Client: The target is a CopC domain-containing protein from Hyphomicrobiales, possibly a single domain of it: MNWTIRLIAPFLLLGLTFSGQALAHARLVQATPEADSTVARPPTEIRLRFSEPIEARFSGIDLSGPDGAKITTGETAVQDNDMVAPVSGSLSPGVYQVDWHVLSADGHKLKSNFTFEVRP

The starting binder is this nanobody: QVQLQESGGGLVQPGGSLRLSCAASGFTFSDAFMYWVRQAPEKGLEWVSTIGIYTGKTYYKDSVKGRFTVSRDNAKNTLYLQMNSLKPEDAAQYYCATIILSDPDPDYRGQGTQVTVSS

Predicted starting complex, target first:
Amino acid sequence: MNWTIRLIAPFLLLGLTFSGQALAHARLVQATPEADSTVARPPTEIRLRFSEPIEARFSGIDLSGPDGAKITTGETAVQDNDMVAPVSGSLSPGVYQVDWHVLSADGHKLKSNFTFEVRP
Amino acid sequence: QVQLQESGGGLVQPGGSLRLSCAASGFTFSDAFMYWVRQAPEKGLEWVSTIGIYTGKTYYKDSVKGRFTVSRDNAKNTLYLQMNSLKPEDAAQYYCATIILSDPDPDYRGQGTQVTVSS
Repeated sequence: MNWTIRLIAPFLLLGLTFSGQALAHARLVQATPEADSTVARPPTEIRLRFSEPIEARFSGIDLSGPDGAKITTGETAVQDNDMVAPVSGSLSPGVYQVDWHVLSADGHKLKSNFTFEVRP
Repeated sequence: QVQLQESGGGLVQPGGSLRLSCAASGFTFSDAFMYWVRQAPEKGLEWVSTIGIYTGKTYYKDSVKGRFTVSRDNAKNTLYLQMNSLKPEDAAQYYCATIILSDPDPDYRGQGTQVTVSS
């Protein structure tokens, strides 16, 4: 298995290529609701699974509604690779944005976002 | 103001043991994400081990798992790395590192302590 880091200065990757897990950044592996999906029923939680364990105190989920307003979620729970935010109340139809940020067990920080739609 | 001071490095034979310490000050240690990294000559920085803040869960690079043990003592503001069964490939400058909850963007790293393994 070759460790390639694309892009950079292509011929000077001493020890960078990986040292076993040179690119052991957390990556979002699964989301419920899925990114860019339309769900028939309002979700009662946002659940994100990552490729490696994450640190709860430095990780979180933010949910925004169709009008851009922040939706209050319950306390975010983290267990190993999974991060879950309960959604109180029923979400109205429309497009929602999930912003997430994580700190992986190996000290790397990552953040991104996706959307989903609750069907009318 | 953030200070991290590593100690406990030295010269050992293959199969030997060392215990590294990292004394911390200038921040709330019990809320800080603490981990060990190392750098061998002409190599990049390599993650070694982490200890979780709340759970006390420990994480290790595969090549050190079973040989190294990370721990922390919040009363003494100190992070430890017990290194057993040392191999020549473990020789490196070892650094204590932290990410602070109130200001998580900058990673902070001490000056390091040298571990040398010679036959």

How does it sit?

Consultant: Every structure and outcome here is a computational prediction, and none comes from an experiment. Numbering runs sequentially along each chain, with no antibody scheme.

The binder's Phe33, in CDR1, lies against target Glu55, Phe58, Leu103, Ala105 and Gly107. In CDR2, Thr50 hydrogen-bonds to the backbone of target Ala105, Ile53 and Tyr54 meet target Arg57, and Lys57 pairs with target Asp80. Framework Trp47 rests on target Asp106, while CDR3 covers target Phe58, Leu103 and Lys109.

Client: What does D107T do in CDR3?

Consultant: This mutant is predicted to bind far more weakly than the start. Binder Asp107 forms a salt bridge with target Lys109, which neutral threonine cannot keep. Losing that attraction may be the cause, but the mutant has no reliable placement to confirm it.

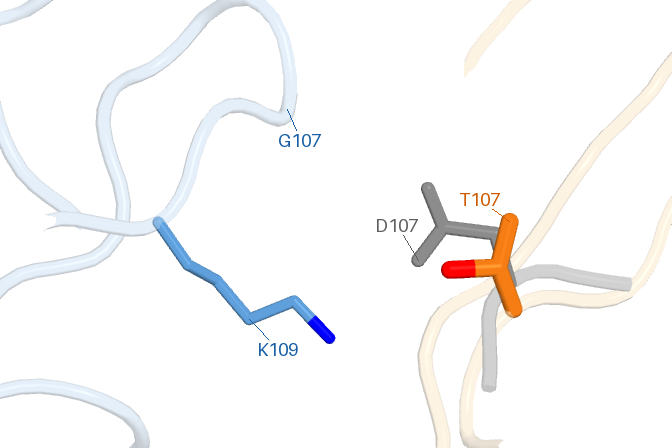
D107T is overlaid on the earlier pose near target Gly107 and Lys109, with the old side chain gray, the new one orange and target residues blue. Only one of the repeated predictions is pictured each time, with dashes for its possible hydrogen bonds; some don't hold up in repeat predictions, and the text doesn't count them.

Client: And D31Y, in CDR1?

Consultant: It ranks far worse. Binder Asp31 only grazes target Arg57 and Phe58, and with tyrosine the model finds no convincing way to dock the nanobody. Such faint original contacts do not explain so large a loss.

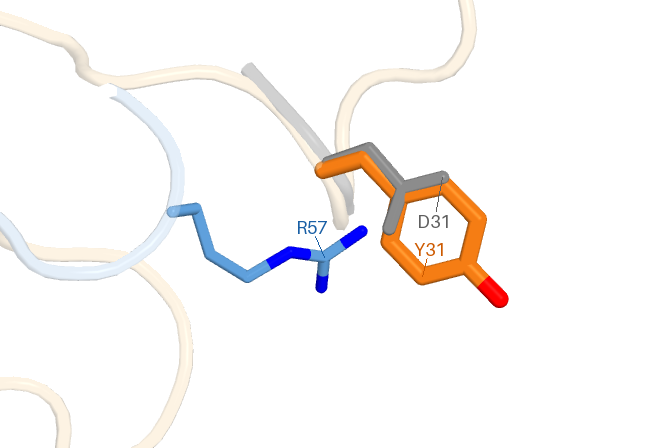
D31Y is shown on the earlier pose beside target Arg57.

Client: Suppose F33Y, I99V and P104T come together?

Consultant: Predicted binding is much weaker, with no dependable pose. Tyrosine adds a hydroxyl to the binder ring lying on target Phe58 and Leu103. In CDR3, valine shortens Ile99, which touches the same patch, and threonine replaces the rigid Pro104 against target Phe58. Any of these could disturb the fit.

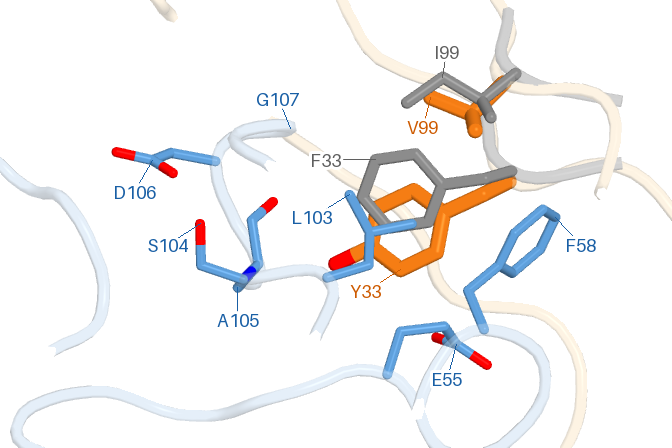
F33Y and I99V appear on the earlier pose with target Glu55, Phe58, Leu103 and Ala105.

Client: What about F33Y with D31G and I99L?

Consultant: That ranks worse, so the start remains the working design. Glycine removes the lightly engaged side chain of binder Asp31, while the other swaps alter residues resting on target Phe58 and Leu103. The new contacts are too uncertain to describe. Both mutants containing F33Y lose ground, but neither isolates it.

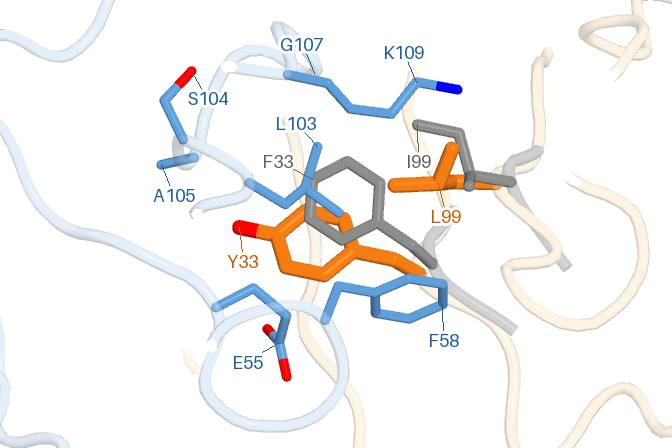
F33Y and I99L are laid onto the earlier pose near target Phe58, Leu103 and Lys109.

Client: How do Y54D, L101A and S102Y fare?

Consultant: This mutant is predicted to bind more tightly and becomes the working design. In CDR3, Ser102 has no lasting contact, whereas Tyr102 lies against target Phe58, His101 and Lys109. It hydrogen-bonds to the backbones of target Val102 and Leu110, and makes a backbone hydrogen bond with Lys109. Shrinking binder Leu101 to alanine gives up packing on target Arg57 and Phe58, perhaps making room for the new ring.

In CDR2, Asp54 replaces tyrosine's hydrogen bond and packing on target Arg57 with a salt bridge, although it sits near the similarly negative target Glu55. Elsewhere, binder Asp105 gains a salt bridge to target Lys109, binder Pro104 and Asp105 lose their backbone bonds to it, and binder Ile99 leaves target Phe58. The tyrosine looks useful, but the credit belongs to the swaps as a set.

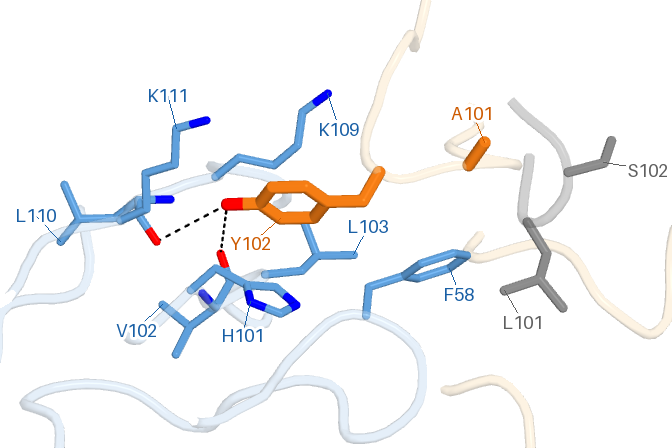
S102Y and L101A are shown with the old binder laid onto the new pose, beside target Phe58, His101, Val102, Lys109 and Leu110.

Client: From there, what happens with F33L, T50Y and Y59V?

Consultant: The mutant ranks far worse and cannot be placed with confidence. It removes the aromatic rings of binder Phe33 and of Tyr59, which rests on target Pro53 and Ala105. It also puts a bulky ring where binder Thr50 bonds to the backbone of target Ala105. Lost packing and crowding are both plausible.

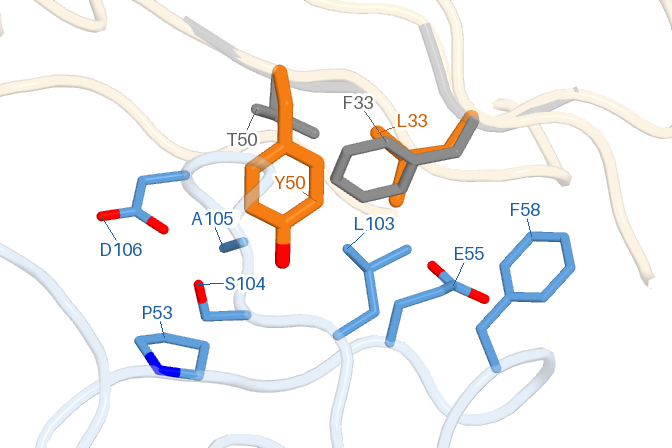
F33L and T50Y are overlaid on the earlier pose near target Pro53, Phe58, Leu103 and Ala105.

Client: What does G52L do in CDR2?

Consultant: It tightens predicted binding and is carried into the working design. Binder Gly52 scarcely reaches target Glu55, while leucine packs against it, and binder Tyr59 gains a hydrogen bond to target Asp80. Glutamate has a nonpolar stretch behind its charged tip, so leucine may be filling a gap along that surface.

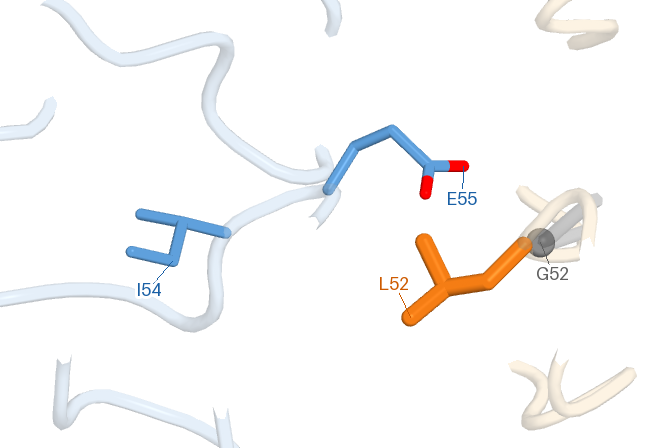
G52L is shown beside target Ile54 and Glu55.

Client: And L52K, I53W and A101W together?

Consultant: Binding is expected to be far weaker, and no credible pose emerges. In the working design, Leu52 touches target Glu55, Ile53 fits against target Glu55, Arg57 and Phe58, and Ala101 has a backbone hydrogen bond with target Lys109. Two tryptophans and a new charge may be more than these sites can accommodate.

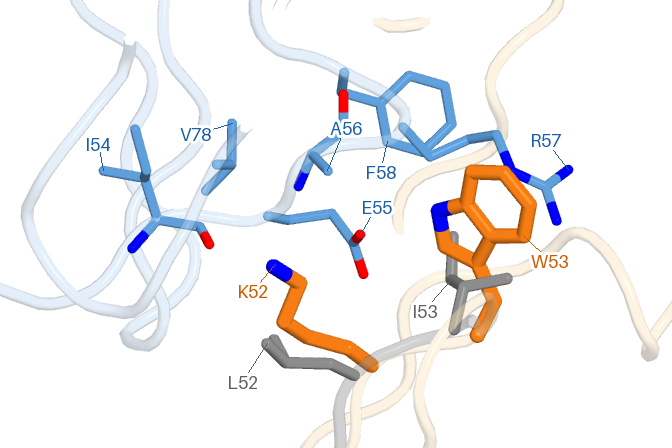
I53W and L52K appear on the earlier pose among target Ile54, Glu55, Arg57 and Phe58.

Client: How does T50F do alone?

Consultant: It ranks far worse, with its placement unresolved. Binder Thr50 both touches target Ala105 and hydrogen-bonds to its backbone. Phenylalanine cannot make that bond and needs much more room. Together with the mutant containing T50Y, this suggests a site suited to a small polar side chain.

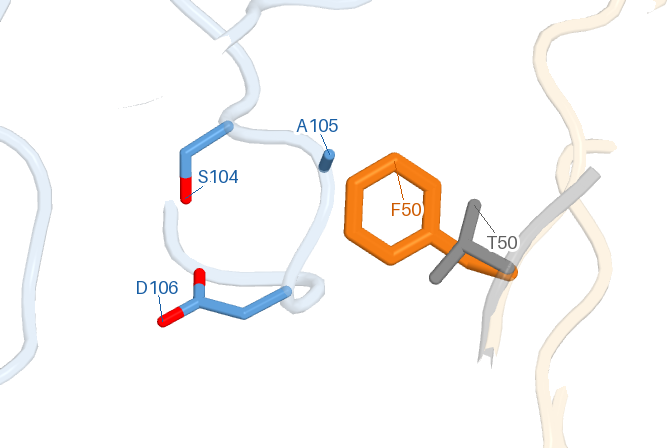
T50F is laid onto the earlier pose by target Ser104, Ala105 and Asp106.

Client: What about L52N?

Consultant: The prediction is weaker binding. Asparagine trades leucine's packing on target Glu55 for a hydrogen bond. Binder Asp54 and Ile99 gain packing on target Arg57 and Phe58, respectively, but binder Trp47 comes off target Ala105 and binder Tyr59 loses its bond to target Asp80. The gains apparently fail to cover the losses.

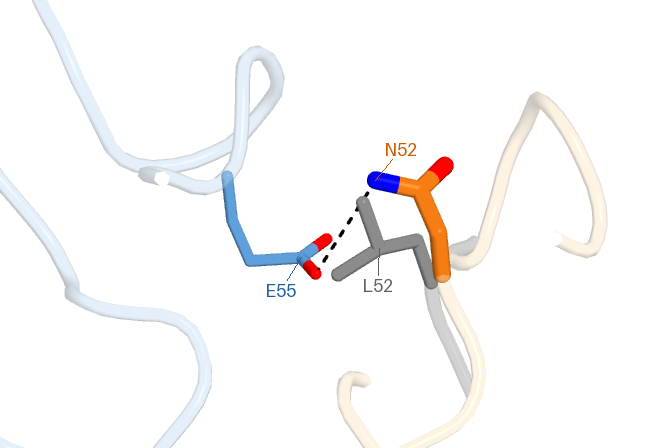
L52N is shown by target Glu55, with the old binder laid onto the new pose.

Client: And L52I?

Consultant: It ranks about level, so leucine stays. Isoleucine lies against target Glu55 too, while binder Asp54 gains packing on target Arg57 and is no longer close to Glu55's negative charge. A similarly sized hydrocarbon seems to serve equally well.

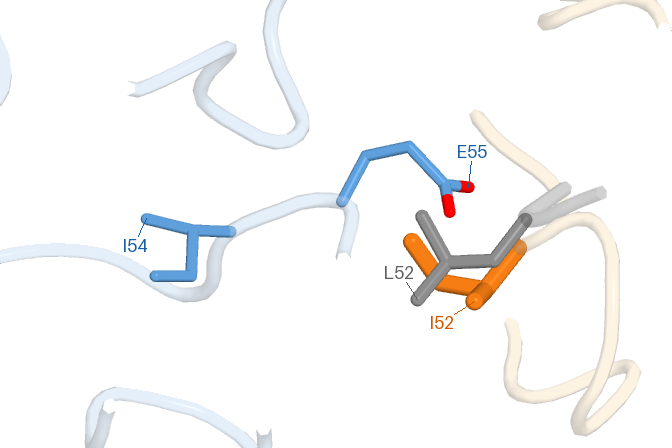
L52I appears next to target Ile54 and Glu55.

Client: What does L52K do by itself?

Consultant: This mutant is predicted to bind far more weakly. Lysine might be expected to pair with target Glu55, but it hydrogen-bonds to the backbone of target Ile54 instead, and the nanobody shifts. Binder Asp31 gains contact with target Arg57, yet binder Asp54 loses its salt bridge there. Binder Trp47's packing on target Ala105 and binder Tyr59's bond to target Asp80 also disappear. A nearby opposite charge does not guarantee a salt bridge.

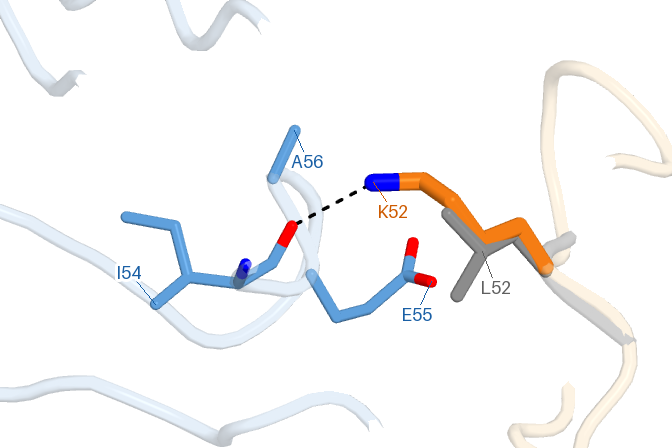
L52K is shown near target Ile54, Glu55 and Ala56, with the old binder laid onto the new pose.

Client: How about L52Y?

Consultant: It ranks far worse. Where leucine simply rests on target Glu55, tyrosine hydrogen-bonds to the backbones of target Pro53, Ile54 and Glu55 and touches Ile54, Glu55 and Ala105. Those contacts do not explain the loss. Across the swaps at this position, the likeliest reading is a preference for a medium-sized nonpolar side chain.

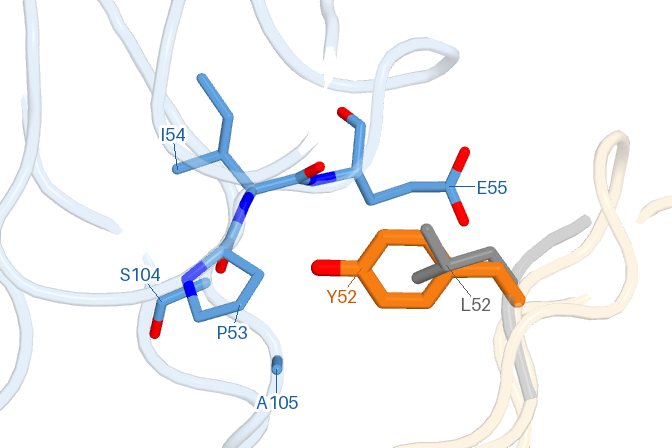
L52Y is drawn among target Pro53, Ile54, Glu55 and Ala105.

Client: What happens with A101V in CDR3?

Consultant: Predicted binding is essentially unchanged, and alanine is kept. Binder Ala101 has a backbone hydrogen bond with target Lys109, whereas valine only brushes target Phe58 and Lys109. The extra carbons seem to find little to hold.

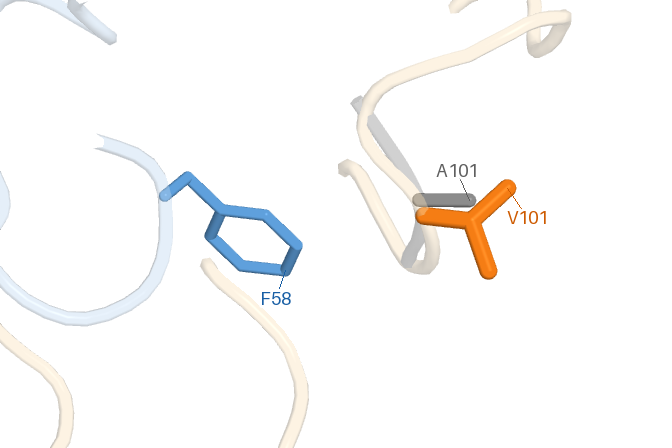
A101V is shown near target Phe58, with the old binder laid onto the new pose.

Client: And F33W?

Consultant: That mutant ranks far worse and has no trustworthy pose. Binder Phe33 is surrounded by target Glu55, Phe58, Leu103, Ala105 and Gly107, so the larger indole ring may not fit, even though it is also aromatic.

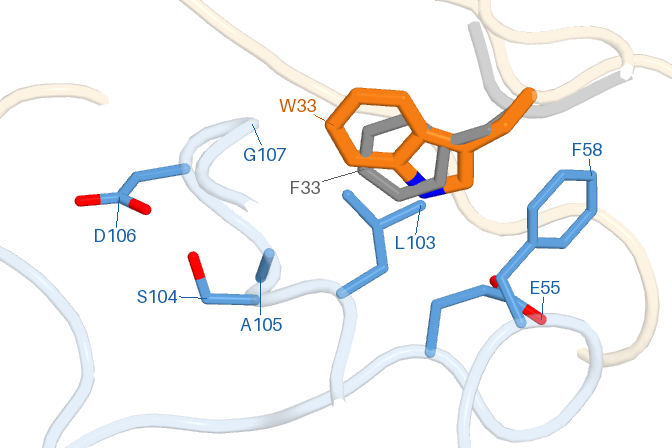
F33W appears among target Glu55, Phe58, Leu103, Ala105 and Gly107.

Client: What do I53L, Y59H and I99Y do together?

Consultant: They weaken predicted binding. Binder Leu53 keeps the backbone bond with target Glu55 and packing on Arg57, but loses packing on Glu55 and Phe58. Binder His59 still touches target Pro53 and Ala105, without the bond to Asp80. Binder Tyr99 retains isoleucine's contacts and adds a hydrogen bond to the backbone of target Gly107. Although binder Leu52 and Asp54 gain contacts, binder Ala101 and Asp105 let go of target Lys109. The losses may outweigh the gains, but no single swap can be blamed.

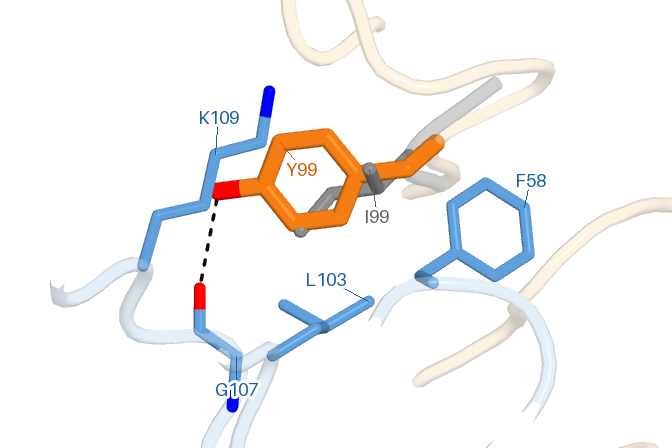
I99Y is shown with target Phe58, Leu103, Gly107 and Lys109.

Client: Which design comes out best overall?

Consultant: The one carrying G52L, Y54D, L101A and S102Y: QVQLQESGGGLVQPGGSLRLSCAASGFTFSDAFMYWVRQAPEKGLEWVSTILIDTGKTYYKDSVKGRFTVSRDNAKNTLYLQMNSLKPEDAAQYYCATIIAYDPDPDYRGQGTQVTVSS

It ranks far better than the start, and its interface is predicted with moderate confidence.

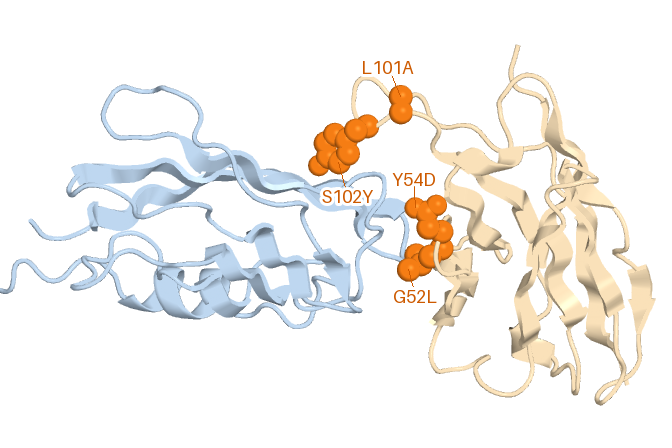
The whole final complex shows the target in pale blue, the binder in pale orange and the side chains changed from the start as orange spheres.

Client: So what does this target want from a binder?

Consultant: The predictions favor close nonpolar packing, with binder Phe33 on target Phe58 and Leu103, Ile53 and Ile99 alongside, and leucine or isoleucine at binder position 52 against target Glu55. They favor small, polar Thr50 at the backbone of target Ala105. Binder Tyr102, lying along the target's strands, is favored in combination with Ala101 and Asp54.

Complementary charges surround this patch in the best model. Binder Asp31 and Asp54 pair with target Arg57, binder Lys57 with target Asp80, binder Asp103 with target Lys111, and binder Asp105 with target Lys109.

The predictions argue against enlarging binder positions 33 and 50, and against asparagine, lysine or tyrosine at 52. D31Y and D107T are also disfavored, at least in the starting design. Extra hydrogen bonds alone are a poor guide here, since several mutants gain them and still rank worse.